Side-chain choices for a nanobody against L-rhamnose mutarotase

The target is L-rhamnose mutarotase: MRVALHTKVRADRVAEYEAAHREVPAELTAAIRAAGASSWTIWRSGTDLFHVLECEDYARLLAELEQLPVNVAWQARMAESLDVVHDYSGAGADAGLPLVWELP

The starting nanobody, numbered sequentially along its chain, is: ELQLVESGGGLVQAGGSLTVSCAASGFTVSDYIMGWSRQAPGKERELVAAINPSGNTAYADTVKGRFTISRDNAKNTLYLQMNSLKPEDTAMYYCAALIKERRGGLSYARVYWGQGTQVTVSG

Computed backbone of the complex, before any changes:
């Protein structure tokens, strides 16, 4: 399944956010793949972050990663760089962005 | 109003033990990622330990095997048990909460910090 997410980074933490993603722990990337993700891409425009990921089951992916110490530490670290969303879209971040159209 | 109040810091001899506490109000400690960070003079703040809502924990390599993060949901309190303390553990210890909030139909995370409690380890 394909999941799209919209998150935001703090304006004063963009450099830290990008630097952290150049050094994602190998244990975390291996765990993400083992939990059923085949790809995960993050794009940035200003403070807006757009994720597209391919996975077998997004709810299961999140549940499996939640149990891992490396992910607990990563989430705590990422929270220091993430910020309030100023975009007024109606989709919740946990539910992912609604699909509008896909080329047949 | 969200509040985090640390206590239990003090002076302890190297090799000793100390428990610091963080009393929370305005939210439930078991609903969010909670953690301890420390800052020594002239150094950046570093994550020491974290615990998520499911009870899964993580530790900095420098404290693994010596420190234990825990919570008491009845008292709405986060703890850090520190054993085998070293002079290098001397720092201001801060409690933190990662609070998920909804705004405009979206979820985001914000970190709230306490004022800190000083831990001093004499060699």
């Amino acid at each position: 399944m394909r999941v799209a997410l919209h998150t935001k980074v703090r304006a004063d933490r963009v450099a830290e956010y990008e630097a952290a993603h150049r050094e994602v722990p190998a244990e975390l990337t291996a765990a993400i793949r083992a939990a059923g993700a085949s790809s995960w891409t993050i794009w940035r425009s200003g403070t807006d972050l757009f994720h597209v990921l391919e996975c077998e089951d997004y709810a299961r992916l999140l549940a499996e990663l939640e149990q891992l110490p490396v992910n607990v530490a990563w989430q705590a670290r990422m929270a220091e760089s993430l910020d309030v969303v100023h975009d007024y879209s109606g989709a919740g971040a946990d539910a992912g962005l609604p699909l509008v159209w896909e080329l047949p | 109003e969200l509040q985090l109040v640390e206590s239990g810091g003090g002076l302890v001899q190297a090799g000793g033990s100390l428990t610091v506490s963080c009393a929370a109000s305005g939210f439930t400690v078991s609903d969010y990622i909670m953690g301890w960070s420390r800052q020594a003079p002239g150094k950046e703040r570093e994550l020491v330990a974290a615990i998520n809502p499911s009870g899964n924990t993580a530790y900095a390599d420098t404290v693994k095997g010596r420190f234990t993060i825990s919570r008491d949901n009845a008292k709405n309190t986060l703890y850090l048990q520190m054993n085998s303390l070293k002079p290098e553990d001397t720092a201001m210890y801060y409690c933190a909460a990662l609070i998920k909030e909804r705004r405009g139909g979206l979820s985001y995370a914000r970190v709230y910090w306490g004022q800190g409690t000083q831990v001093t380890v004499s060699g």

All structures and binding effects described here are computed predictions that only experiments could confirm.

The first variant combines N56→I in CDR2 with G105→N and V111→D in CDR3, and predicted affinity rises sharply. I56 gives up a hydrogen bond to the backbone of target E66, but keeps Q67 and reaches the nonpolar P69 and V72. D111 trades contact with target A79 for a salt bridge to R10, while N105 only grazes the target. Binder K100, L106 and A109 also engage target residues 83 to 85. The credit cannot be divided here, and all three mutations enter the parent sequence, the best design so far.

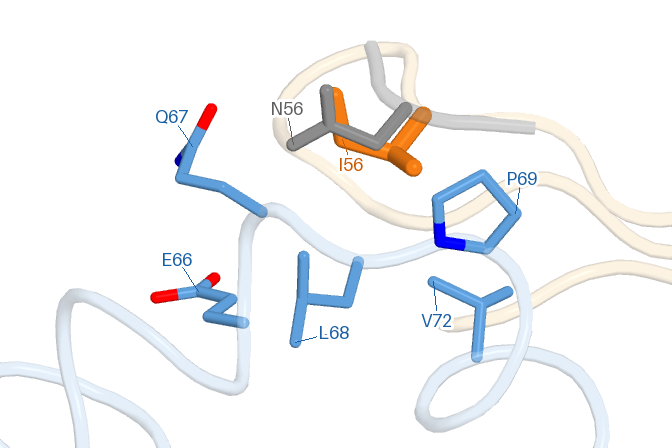
N56→I beside target E66, Q67, P69 and V72, with the old side chain gray, the new one orange and target residues blue. Here and below, any dashes link polar atoms that lie close in one sampled model; some don't hold up in repeat predictions, and the text doesn't count them.

Reversing one mutation, I56→N, gives a predicted loss. Asparagine touches target Q67 but not P69 or V72, which suggests that covering this nonpolar patch is part of isoleucine's value. I56 stays.

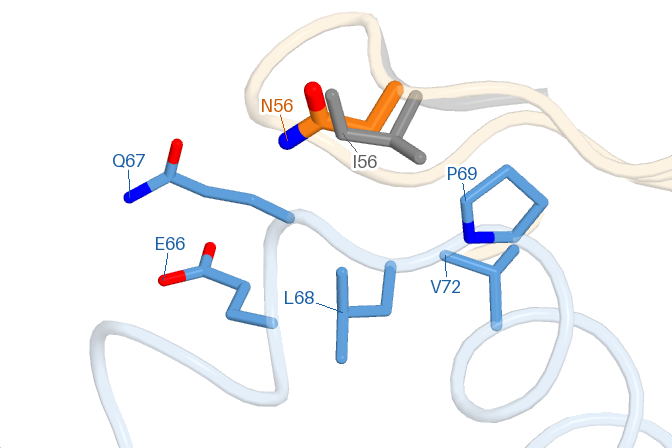
I56→N beside target Q67, P69 and V72.

With K100→A in CDR3, predicted affinity falls. Lysine lies against target V85, whereas alanine makes no lasting contact. A methyl group is probably too short to reach, and the parent sequence keeps K100.

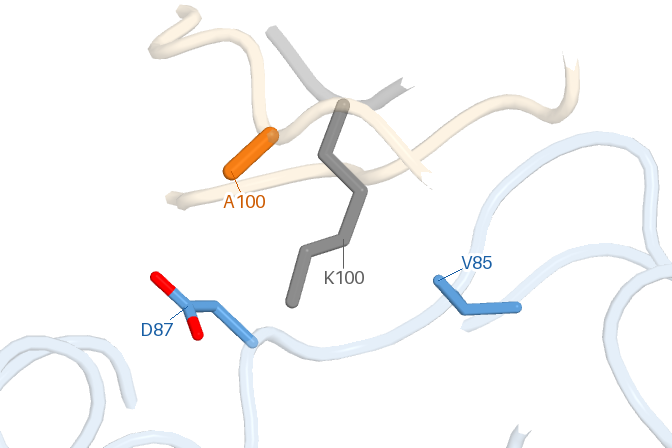
K100→A near target V85 and D87.

S107→Y, also in CDR3, makes a better predicted binder. The main-chain hydrogen bond to target V85 survives, and tyrosine now rests against that valine too, plausibly reinforcing the backbone pairing. Among the shifts elsewhere, binder R45 gains a salt bridge to target E80. Y107 joins the parent sequence.

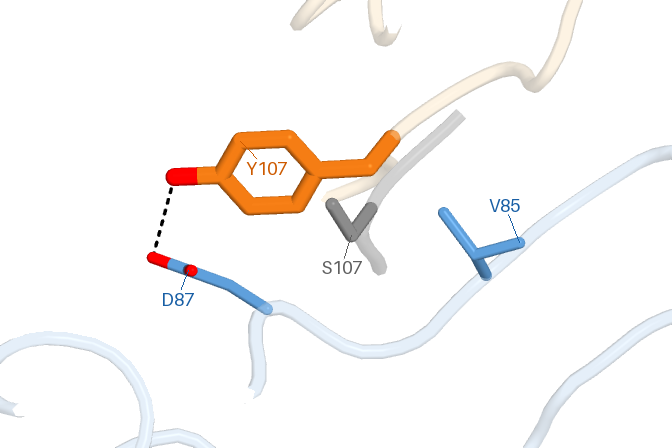
S107→Y near target V85 and D87.

A50→M in CDR2 brings a large predicted loss. Alanine only brushes target V72 and A76. Methionine presses against A73 and A76, but the binder's framework loses the R45 salt bridge and the contact of L47 with target A73. The added bulk may wedge the surfaces apart, so A50 stays.

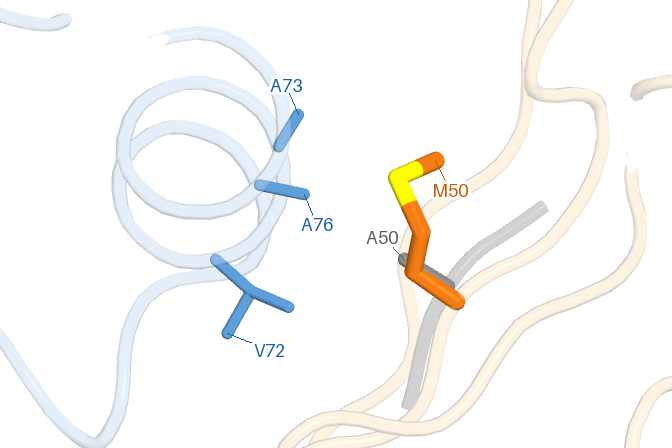
A50→M facing target V72, A73 and A76.

The CDR2 variant S54→F is a poorer predicted binder. Serine donates a hydrogen bond to target E66, while phenylalanine can only lean against it. A nonpolar ring seems a poor substitute for a hydroxyl beside a carboxylate, and S54 is retained.

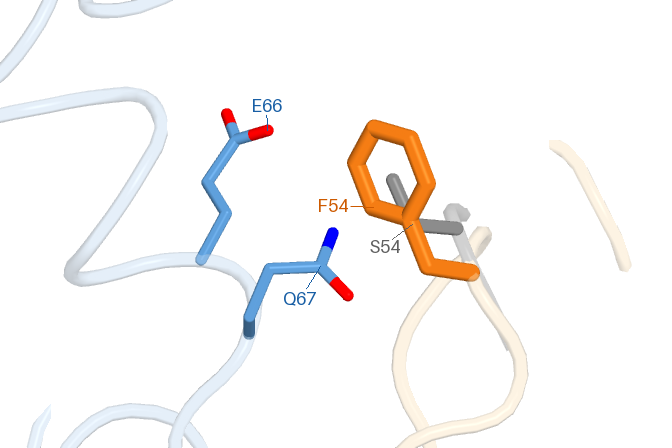
S54→F beside target E66 and Q67.

Together, I56→Y, A58→L and Y108→K cause a steep fall in predicted affinity. In the parent sequence, I56 and A58 cover the target helix around P69 and V72, and Y108 in CDR3 meets target V84. The variant cannot be placed reliably on the target, so there are no new contacts to explain the loss. None of these mutations is kept.

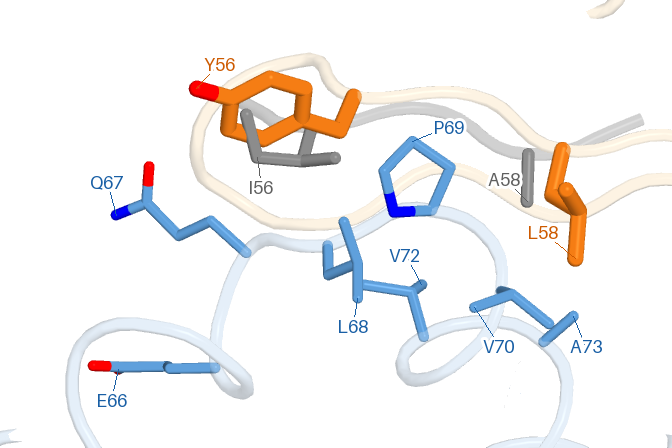
I56→Y and A58→L near target Q67, P69, V72 and A73.

The combination S54→N, I56→T and T57→L yields a predicted loss. N54 remains against target E66 without the hydrogen bond. T56 keeps isoleucine's neighbours but is more polar, and position 57 hardly reaches target P69 either way. The missing bond or the added polarity could be responsible, and the parent sequence stands.

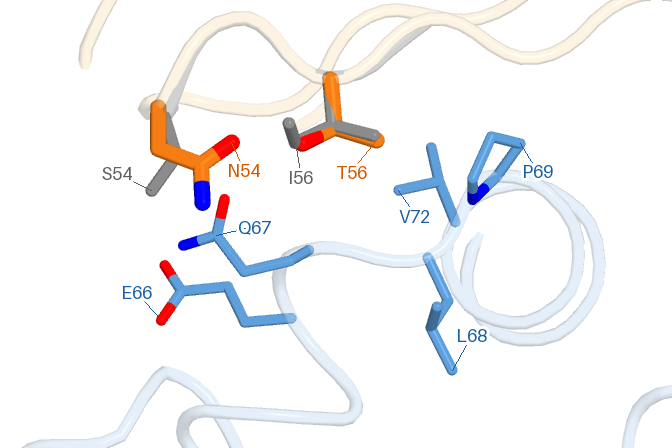
I56→T and S54→N beside target E66, Q67, P69 and V72.

A58→Y leaves predicted affinity essentially unchanged. Both residues contact target P69, V72 and A73. This CDR2 position apparently has room for a ring but draws no clear benefit from it, so alanine remains.

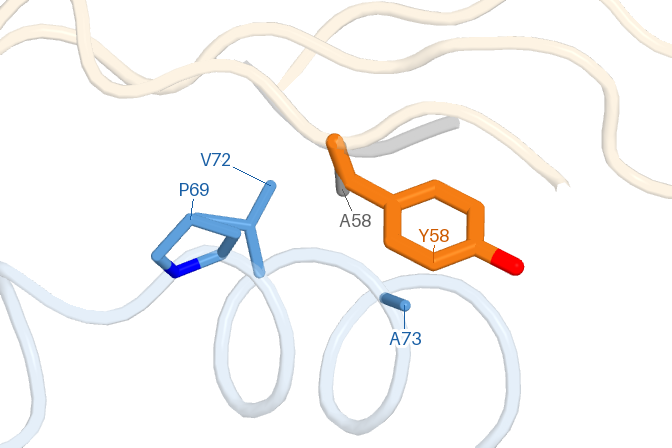
A58→Y facing target P69, V72 and A73.

Predicted affinity falls with S54→R, A58→G and Y108→I. R54 lacks serine's hydrogen bond to target E66, glycine nearly loses touch with target P69, V72 and A73, and I108 only skims target V84, where tyrosine sat closely. Each position gives something up, so none can be singled out, and the variant is set aside.

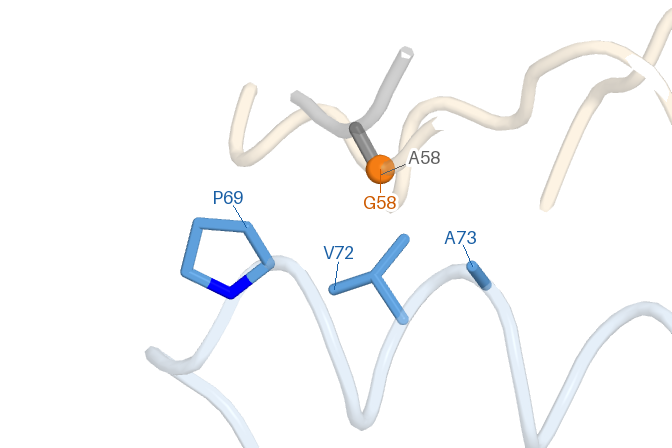
A58→G facing target P69, V72 and A73.

A variant carrying S54→R, I56→F and K100→I is a poorer predicted binder. R54 replaces the hydrogen bond to target E66 with a salt bridge. F56 retains target Q67 but loses L68, P69 and V72, hinting that shape matters as well as hydrophobicity. I100 still meets target V85 but cannot form the salt bridge that lysine makes with D87 in the current parent sequence. Nothing is carried forward.

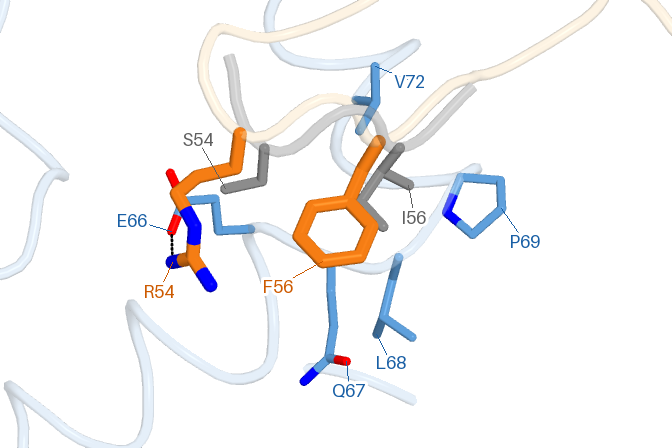
I56→F and S54→R beside target E66, Q67, P69 and V72.

The single CDR2 mutation N52→T produces a large predicted loss. Asparagine hydrogen-bonds to the backbone of target E66 and touches V72. With threonine, no dependable binding arrangement emerges. The shorter, branched side chain may be unable to supply that anchor, though this is only an inference from the old contacts. N52 stays.

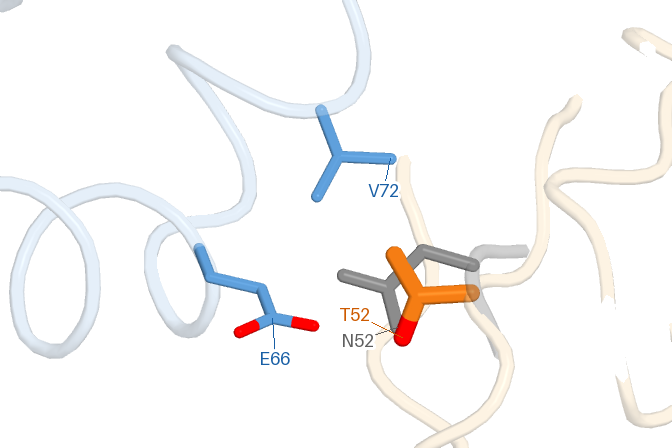
N52→T near target E66 and V72.

When S54→R, I56→V and A109→L are combined, predicted affinity falls. R54 again swaps the hydrogen bond for a salt bridge to target E66, and V56 keeps the same partners as isoleucine. In CDR3, L109 preserves the main-chain bond to target D83 and adds contact with A79 and V85. These contacts do not clearly explain the loss, and the parent sequence is unchanged.

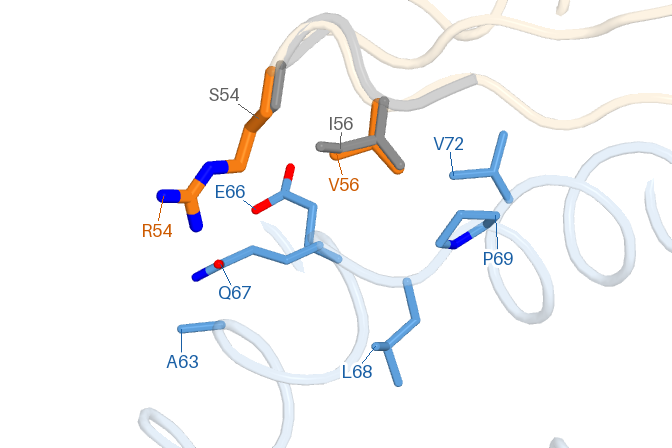
I56→V and S54→R beside target E66, Q67, P69 and V72.

S54→H on its own gives a predicted loss. Histidine makes only glancing contact with target E66 and Q67, and the hydrogen bond disappears. As with phenylalanine, the result suggests that serine's small hydroxyl suits this spot, and it is kept.

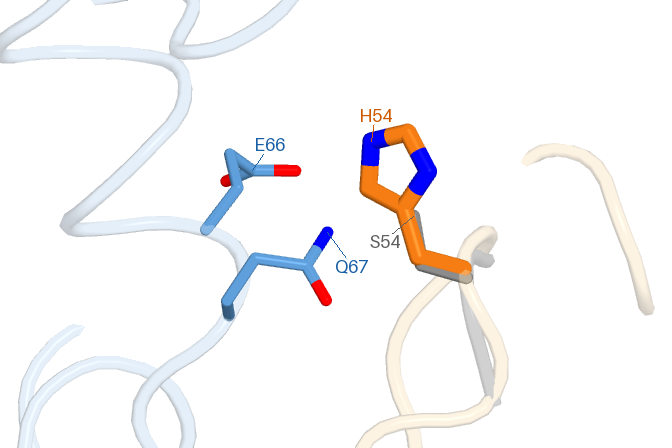
S54→H beside target E66 and Q67.

A109→R makes a poorer predicted binder. Arginine maintains the backbone bond to target D83 and reaches A79 and V85, but brings its positive charge close to target R10. Binder R45 also loses its salt bridge. The electrostatic cost probably outweighs the added contact, so A109 remains.

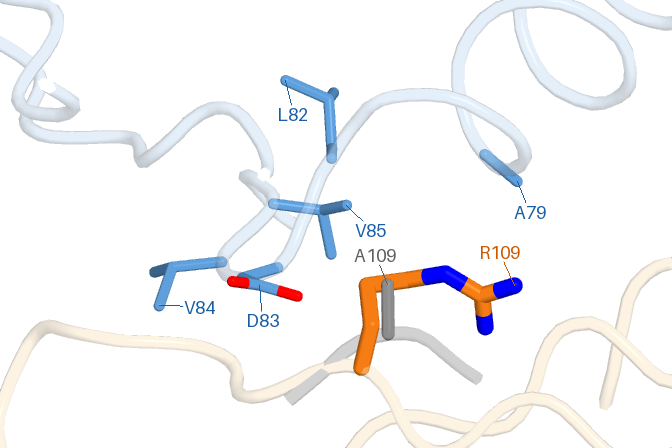
A109→R among target A79, D83 and V85.

With L106→M in CDR3, predicted affinity holds about level. Either side chain lies against target V84, as might be expected of two nonpolar residues of similar size. The parent sequence keeps leucine.

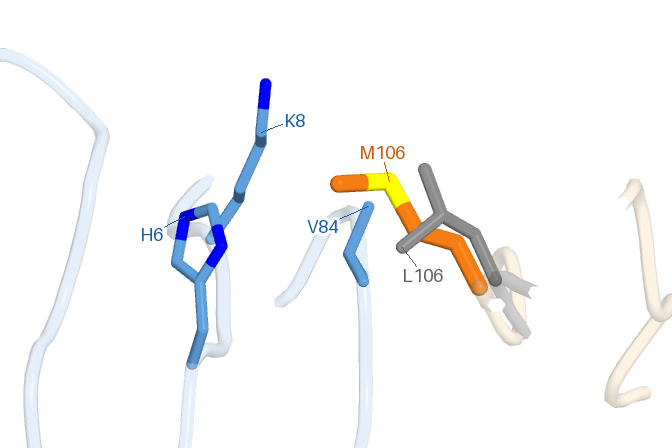
L106→M near target H6, K8 and V84.

L98→Y, near the start of CDR3, brings a predicted gain. Tyrosine preserves leucine's contacts with target A76 and A79 and extends to E80, forming a hydrogen bond. The ring appears to cover the two helical alanines while delivering its hydroxyl to the carboxylate beyond. Y98 enters the parent sequence.

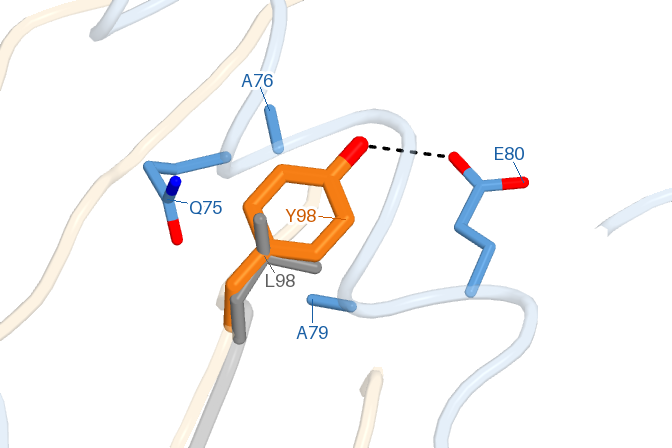
L98→Y facing target A76, A79 and E80.

Y98→F, L106→G and D111→I together make a far poorer predicted binder. F98 still covers target A76 and A79 but loses E80, and G106 no longer holds target V84. I111 touches target A79 and E80 at the expense of the salt bridge to R10, and binder R45 loses its salt bridge too. Several of these losses may contribute, and no mutation is retained.

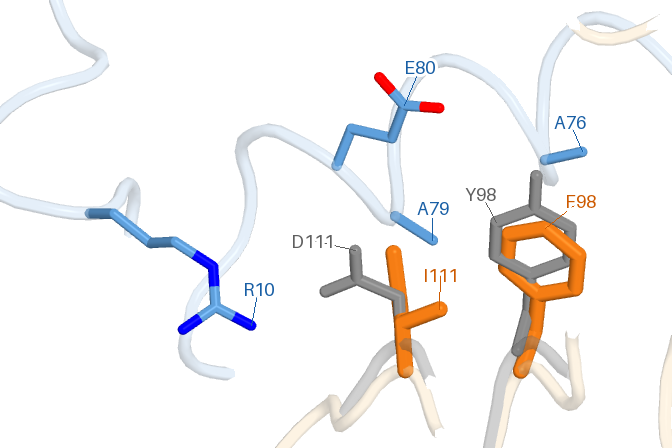
Y98→F and D111→I near target R10, A76, A79 and E80.

For Y98→R, Y107→R and D111→E, predicted affinity falls sharply. R98 keeps only target A79. R107 stays against target D87 but loses both the contact and the backbone bond with V85. E111 lies against target A79 and E80 and, despite its negative charge, makes no salt bridge to R10. The individual effects cannot be separated, and the parent sequence stands.

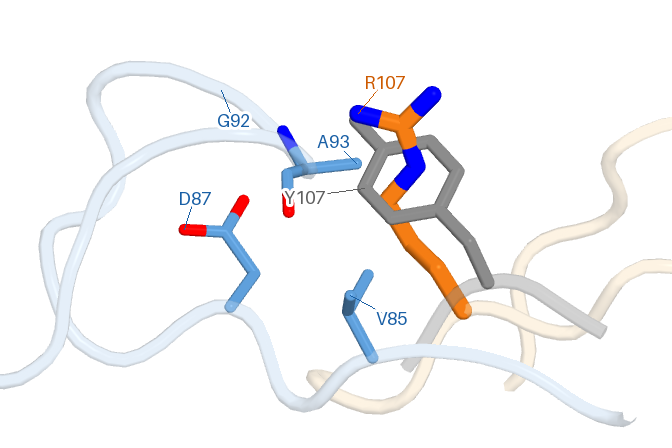
Y107→R near target V85 and D87.

The best design overall carries N56→I, L98→Y, G105→N, S107→Y and V111→D. It is a far better predicted binder than the start, with a confidently modelled interface.

Its sequence is: ELQLVESGGGLVQAGGSLTVSCAASGFTVSDYIMGWSRQAPGKERELVAAINPSGITAYADTVKGRFTISRDNAKNTLYLQMNSLKPEDTAMYYCAAYIKERRGNLYYARDYWGQGTQVTVSG

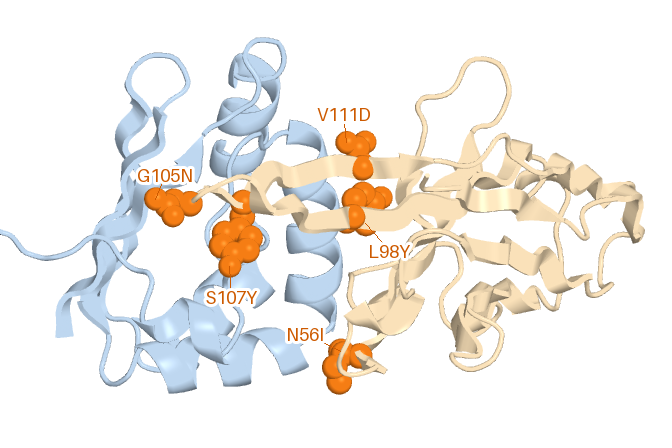
The whole final complex, with the target pale blue, the binder pale orange and side chains that differ from the start as orange spheres.

Along the target helix from E66 to A73, the predictions favor compact polar anchors next to nonpolar cover. Binder N52 bonds to the backbone of target E66, and S54 adds a second hydrogen bond to that residue. I56 covers target P69 and V72. Binder position 58 accepts alanine or tyrosine, whereas position 50 fares much better with alanine than with methionine.

Around target A76 to E80, the favored residue is a tyrosine at binder position 98, offering both a ring and a hydroxyl. Salt bridges from binder R45 to target E80 and from binder D111 to target R10 accompany it, although no variant isolates D111 or the peripheral N105. Along the target loop from D83 to D87, CDR3 pairs backbone to backbone through Y107 and A109. Here the predictions favor tyrosine over serine at 107 and a long, positive lysine at 100, with leucine or methionine at 106 and tyrosine at 108 lying against target V84.

The predictions argue against bulk at binder position 50, disturbing the hydrogen bonds of N52 and S54, and placing positive charge near target R10. On this surface, added contact tends to help when the existing polar anchors stay in place.